Engineer: The target is ATP synthase subunit delta: MKLDKYTVGKRYGKALFELAVEKNQAEAIYQELLTLREVYHQVPGIGDILSDDRLEPYEKDSIMEKLVTGFSEMMQNFLRVVYEYRRMYDLLLMIDEYERRYDEHQGLILGSVTTAIPLSKEQHQAMEEKAAQLLGYEQAHLVNLIDPSIVGGVVIEANHQVIDGSIRKQLEHMQQKLLK

The starting minibinder is: MVKLELKELTEIGKDKYRAKFKIYVDEDNYYEVDIDEGEDIEAFEDKLSDDEYDSLLYQFFRAINKGVEKERKKKQ

This is the structural model for those sequences.
């Protein structure tokens, strides 16, 4: 009784999150879920309609096709499963569970920092702190890779992004604020 | 301990797929599930521990994504 609706949302949200993390799509999927949450708020009852066995399939299929259009393949596959199992009325609970796990996950980002010569322990830690700050994370763990062929500066690769020399730009902005 | 294997994923309409799975509960025992025949993954919630079912559900979504990707590559 108390486990029906909440338990389904928790399990589906967990499964989606784990897959999204495995495929390095956790942020992209989260943004799509936020969009879908907005649709549910603007069209009250859409989840109940899509889960209602009394409606003709062609009516619900048409709505589903429009709803999934534009989302990533992973999101479309997920939503079709949820729809097939008549769980679209629980979607907001699935989004809530994904969001909770996503927020916990955002505490740490993993990546690399490439430099021409090895960073000292102190420089390495400072670089991790700055990268976390610039990327919006609480902590960063960066592996220091050495590539003498880079002329100067640093290259940070994290979360499928490459920041080439941009850390200096962020520090220059801070220096400019202090000089004013 | 619980393992899911995708046996078949075939496009049967516009963005509609038929999928068949084997679900192994131990080395020698498995179940076959056909989504289009009214069988579903949720029926296993009562047969498995919470951790086993969570693992199964994750494997299910993972297998569907892989199968759809493979089916799309055949059309290229």
């Amino acid at each position: 009784m108390k486990l029906d609706k909440y338990t389904v949302g928790k399990r589906y949200g967990k499964a989606l999150f784990e897959l999204a993390v495995e495929k390095n799509q956790a942020e992209a999927i989260y943004q799509e879920l936020l969009t879908l949450r907005e649709v549910y708020h603007q069209v009250p009852g859409i989840g109940d309609i899509l889960s209602d066995d009394r409606l003709e399939p062609y009516e619900k299929d048409s709505i589903m096709e429009k709803l999934v259009t534009g989302f990533s393949e992973m999101m479309q596959n997920f939503l079709r499963v949820v729809y097939e199992y008549r769980r679209m009325y629980d979607l907001l609970l699935m989004i809530d569970e994904y969001e909770r796990r996503y927020d916990e996950h955002q505490g740490l980002i993993l990546g690399s920092v490439t430099t021409a010569i090895p960073l000292s322990k102190e420089q390495h830690q400072a670089m991790e702190e700055k990268a976390a700050q610039l990327l919006g994370y609480e902590q960063a763990h960066l592996v220091n890779l050495i590539d003498p062929s880079i002329v100067g500066g640093v290259v940070i690769e994290a979360n499928h992004q490459v920041i080439d020399g941009s850390i200096r730009k962020q520090l220059e902005h801070m220096q400019q604020k202090l000089l004013k | 301990m619980v393992k899911l294997e995708l046996k078949e994923l075939t496009e049967i309409g516009k963005d509609k797929y038929r999928a068949k799975f084997k679900i192994y509960v131990d080395e020698d025992n498995y179940y076959e599930v056909d989504i289009d025949e009214g069988e579903d993954i949720e029926a296993f919630e009562d047969k498995l521990s919470d951790d086993e079912y969570d693992s199964l559900l994750y494997q299910f979504f993972r297998a569907i994504n892989k199968g759809v990707e493979k089916e799309r590559k055949k059309k290229q």

Analyst: All structures and binding effects here are computed by a model, not measured.

Engineer: What happens with D54F, Y58H and I64V?

Analyst: This candidate underperforms badly in silico. In the starting binder's second helix, D54 forms salt bridges with target R11 and K14, Y58 hydrogen-bonds to target E22, and I64 rests against target N77. Phenylalanine cannot supply those salt bridges, but the model finds no reliable placement, so the cause is uncertain.

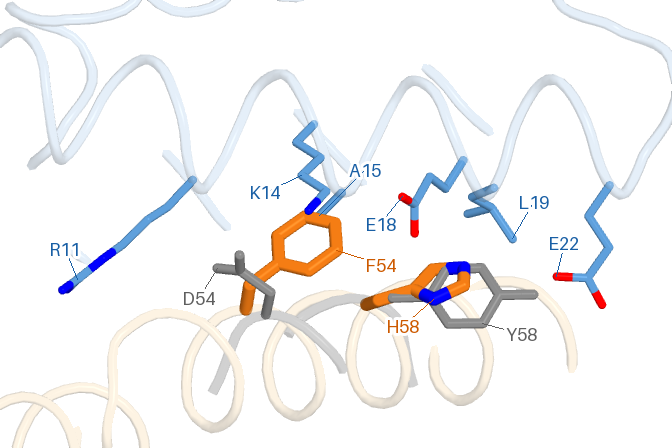
Y58H and D54F near target R11, K14, E18 and E22, with old side chains gray, new ones orange and target residues blue. In every panel, a dashed line is a polar contact in that particular model; the text goes by what most predictions agree on, which may be fewer bonds.

Engineer: What about I41A, D50N and R72H?

Analyst: Predicted binding is much weaker, again without a dependable pose. Binder I41 originally lies against target Y85, while D50 and R72 pair with target R11 and E73. Shrinking the first and neutralizing the others could all contribute.

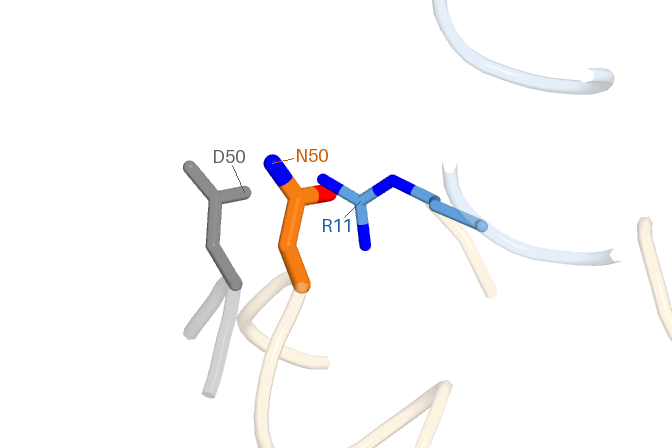
D50N beside target R11, overlaid on the earlier pose.

Engineer: And D54Y, Y58W and F61Y?

Analyst: The modelled interface deteriorates sharply, leaving the binder's position unclear. Binder F61 normally nestles among target Y12, A15, F78 and V81, a largely nonpolar patch that may not welcome a hydroxyl. However, the charge at 54 also goes, and the ring at 58 grows.

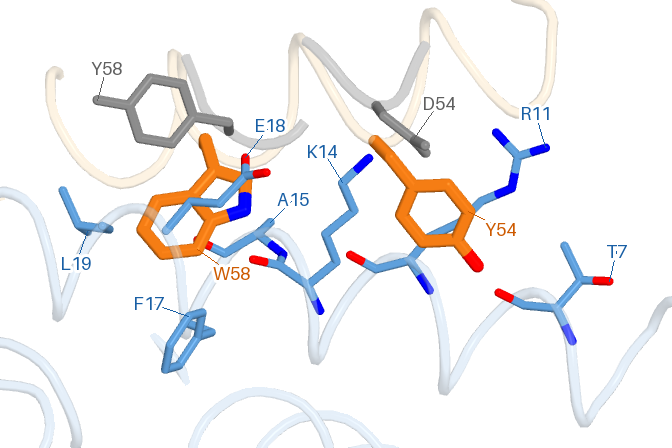
Y58W and D54Y near target R11, K14, E18 and L19, overlaid on the earlier pose.

Engineer: How do K16M, E42D and R62M fare?

Analyst: They are expected to reduce affinity greatly. In the binder's first helix, D42 still reaches target Y12 and R87. The methionines, though, give up salt bridges to target D61 and E22, and binder Y58 loses its hydrogen bond to E22. Those polar losses are a plausible explanation.

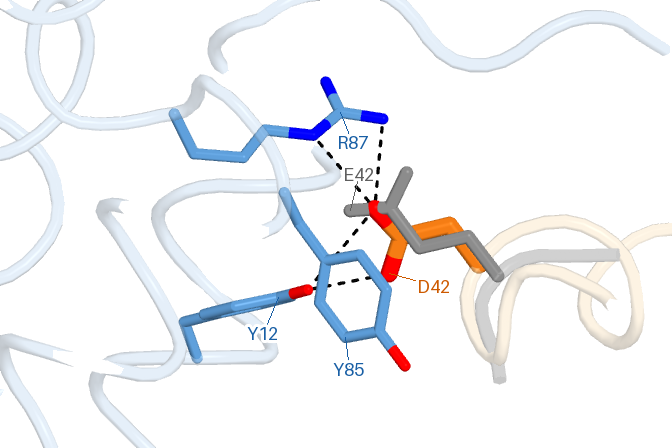
E42D with target Y12, Y85 and R87.

Engineer: What do I35L, S49N and K66D do?

Analyst: This candidate outperforms the start in silico and becomes the parent sequence. Reversing the charge at binder position 66, in the second helix, creates a salt bridge with target K23. In the loops, L35 leaves target E84 and grazes Y85, while N49 makes no lasting contact. The new charge pair may explain the gain, though it is not tested alone.

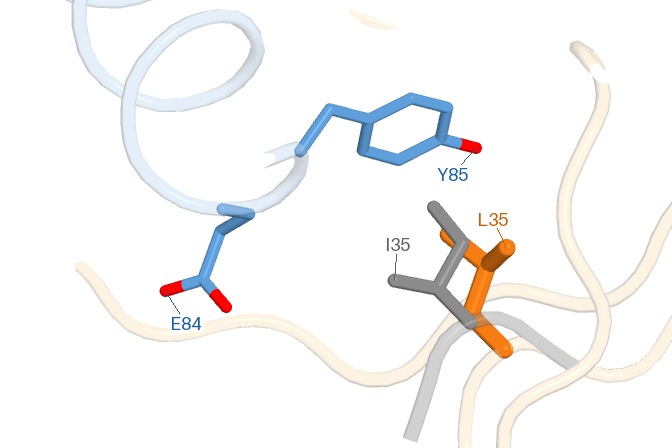
I35L beside target E84 and Y85.

Engineer: What about E42M, D46Q and D66E?

Analyst: The binder is predicted to bind more weakly than the parent sequence. M42 trades polar bonds to target Y12 and R87 for nonpolar contact, and Q46 stays off the interface. E66 still pairs with target K23, but the longer acid also approaches target E22, which may repel it.

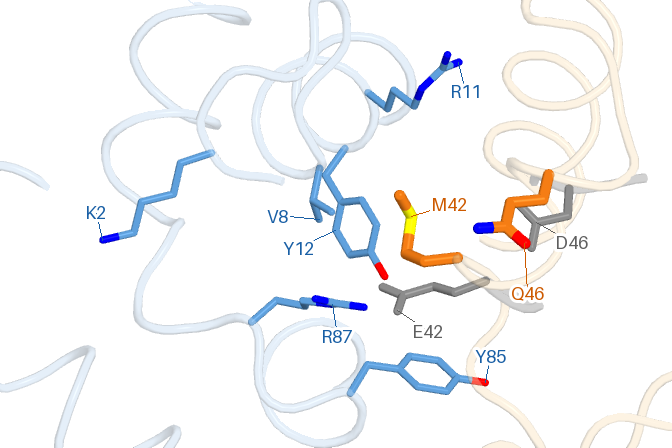
E42M and D46Q near target V8, R11, Y12 and R87.

Engineer: And E42Y, D54G and L57Q?

Analyst: Expected affinity falls steeply. Y42 only brushes target Y12, G54 abandons the salt bridges to target R11 and K14, and polar Q57 lacks leucine's contact with Y12. Binder I41 also loses hold of target Y85. Glycine may additionally loosen the helix.

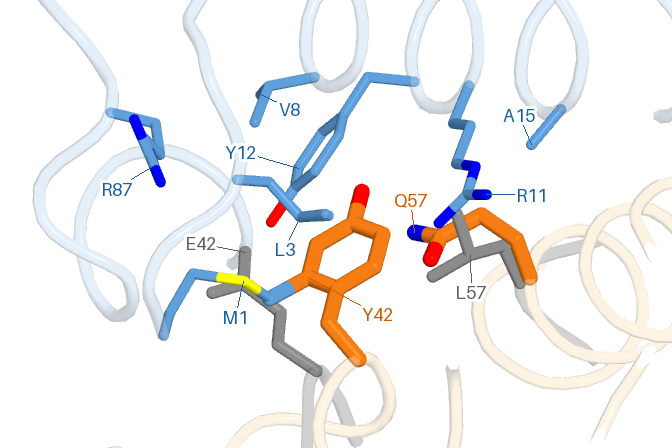
L57Q and E42Y near target R11, Y12, A15 and R87.

Engineer: How about D15G and I64F?

Analyst: The modelled interface improves, making this the new parent sequence. Where I64 only skimmed the target, the larger F64 lies against its N77, R80 and V81. Loop residue G15 swaps a salt bridge with R80 for a backbone hydrogen bond, and binder D34 gains one with target Y85. Either substitution could be responsible.

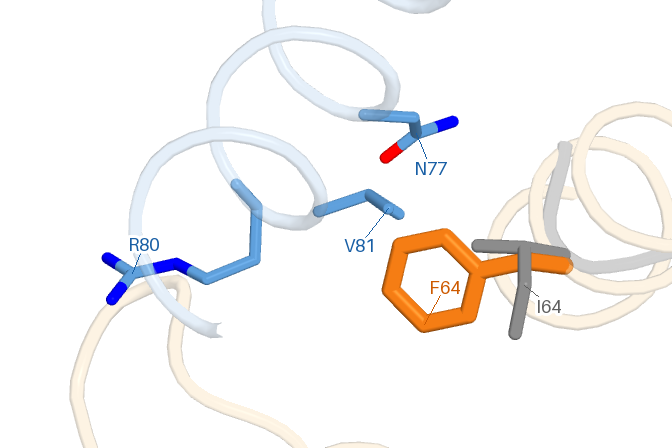
I64F with target N77, R80 and V81.

Engineer: What follows from D26S and N65D?

Analyst: Predicted binding is essentially unchanged, so neither is kept. Binder position 26 lies outside the interface. D65 preserves the hydrogen bond to target N77 and exchanges contact with target L19 for a salt bridge to K23, apparently an even trade.

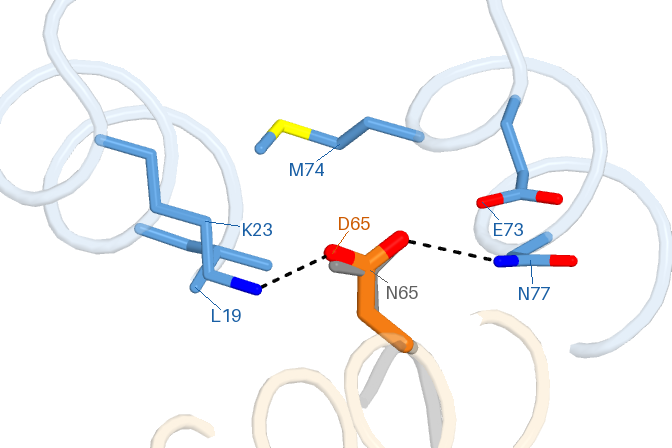
N65D near target L19, K23, M74 and N77.

Engineer: And E42S with E71V?

Analyst: The candidate performs about equally in silico, and the parent sequence stays. Position 71 has no steady contact. S42 loses the bonds to target Y12 and R87, but binder E45 switches from target R11 to R87, perhaps compensating. Glutamate at 42 thus seems dispensable.

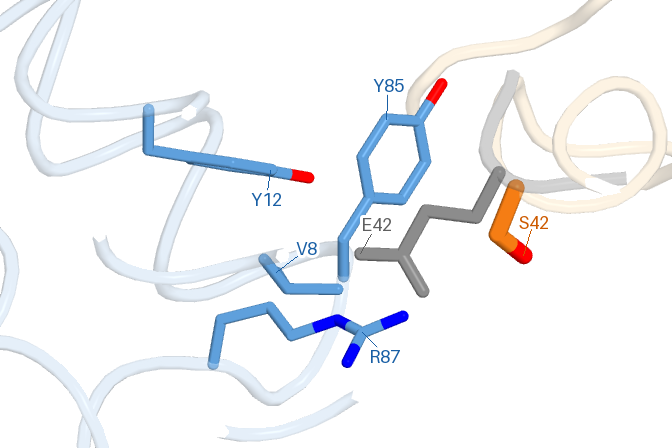
E42S with target Y12, Y85 and R87.

Engineer: What about L48E, E69K and R72D?

Analyst: A large drop in affinity is predicted, with no trustworthy pose. Binder R72 pairs with target E73 in the parent sequence, so aspartate could turn attraction into repulsion. Loop residue L48 has no regular target contact, although a charge there might disturb the fold.

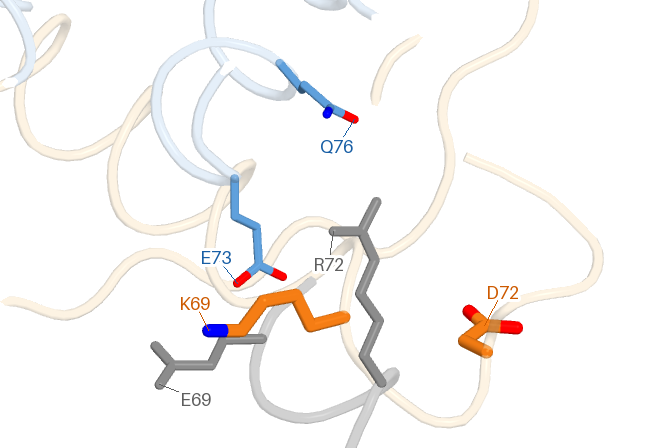
E69K and R72D near target E73 and Q76, overlaid on the earlier pose.

Engineer: How do L35Q, Y58I and E69V compare?

Analyst: They underperform in silico. Q35 hydrogen-bonds to target Y85 but stops packing against V81 and E84. I58 loses contact with target L19 and, lacking a hydroxyl, the hydrogen bond to E22. V69 removes an acid near target E73, apparently too little to offset those losses.

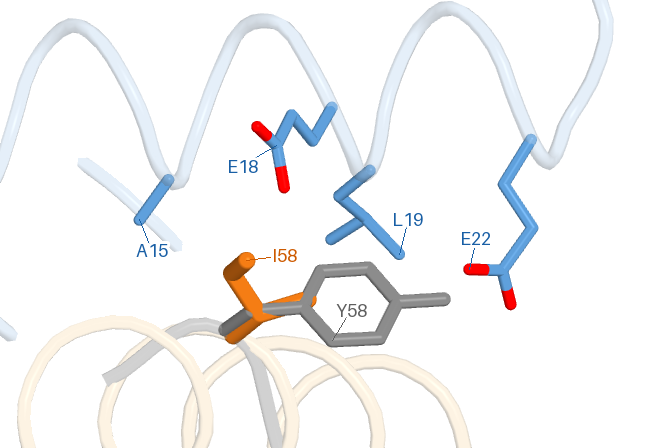
Y58I with target A15, E18, L19 and E22.

Engineer: And E42Q, Y58W and F64K?

Analyst: The modelled interface deteriorates severely. Q42 retains a hydrogen bond to target R87, but W58 makes none to target E22. K64 loses the ring's contact with target R80 and brings a like charge to that area. Binder G15 and K16 also lose their bonds to the target, so the damage looks widespread.

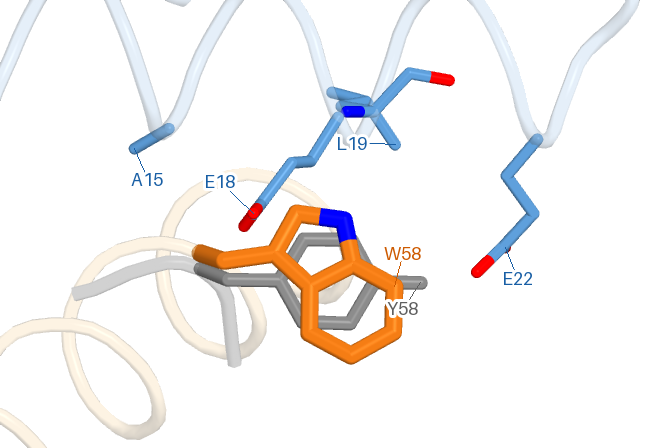
Y58W with target A15, E18, L19 and E22.

Engineer: What do L35Y and E69K give?

Analyst: Expected affinity holds roughly level, and neither is adopted. Y35 hydrogen-bonds to the backbone of target R80 and adds contact with Y85, but binder G15 and D34 lose their hydrogen bonds. K69 hardly reaches target E73. Its tolerance here suggests that L48E or R72D drove the earlier predicted loss.

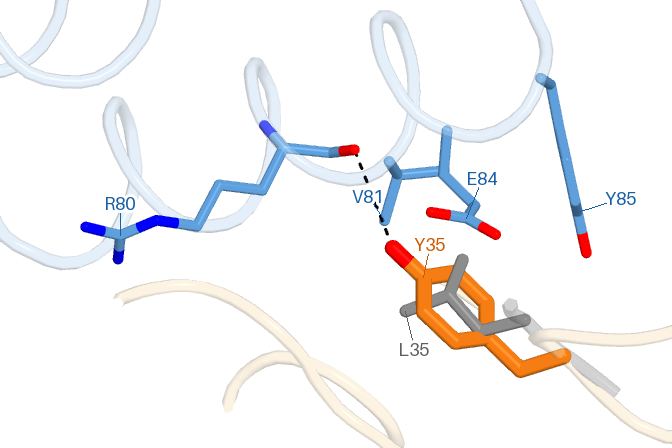
L35Y with target R80, V81, E84 and Y85.

Engineer: What about D40A and F64I?

Analyst: Predicted binding barely moves, so the parent sequence stands. Loop residue A40 makes little contact with target Y85, and I64 keeps only target N77. The contacts do not explain this tolerance, which cautions against crediting F64 alone for the earlier gain.

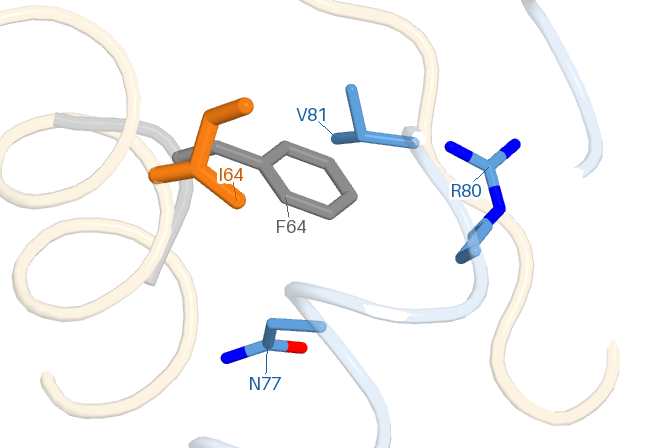
F64I with target N77, R80 and V81.

Engineer: Which design is best overall?

Analyst: The one carrying D15G, I35L, S49N, I64F and K66D, predicted to bind far more tightly than the start, with a confidently modelled interface: MVKLELKELTEIGKGKYRAKFKIYVDEDNYYEVDLDEGEDIEAFEDKLNDDEYDSLLYQFFRAFNDGVEKERKKKQ

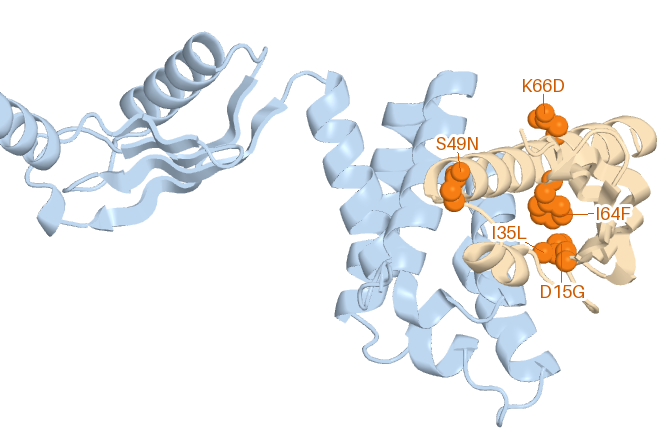
The final complex, with the target pale blue, the binder pale orange and the substituted side chains as orange spheres.

Engineer: What does this target want from a binder?

Analyst: The predictions favor a helix with a nonpolar face: binder L57, F60 and F61 cover the patch around target Y12, A15, F78, V81 and Y85, supported by I41 and a hydrophobic residue at 64. Tyrosine at 58 suits target L19 and E22, combining a ring with a hydrogen-bond donor.

Around that face, they favor complementary charges: acids at binder 50, 54 and 66 for target R11, K14 and K23, and bases at binder 16, 62 and 72 for target D61, E22 and E73. Binder positions 35, 40, 42, 65 and 69 accept some variation.

They disfavor removing the acid at 54, replacing Y58, stripping those basic side chains, or putting polar residues at 57 or 64. Because every candidate combines substitutions, these preferences remain inferences.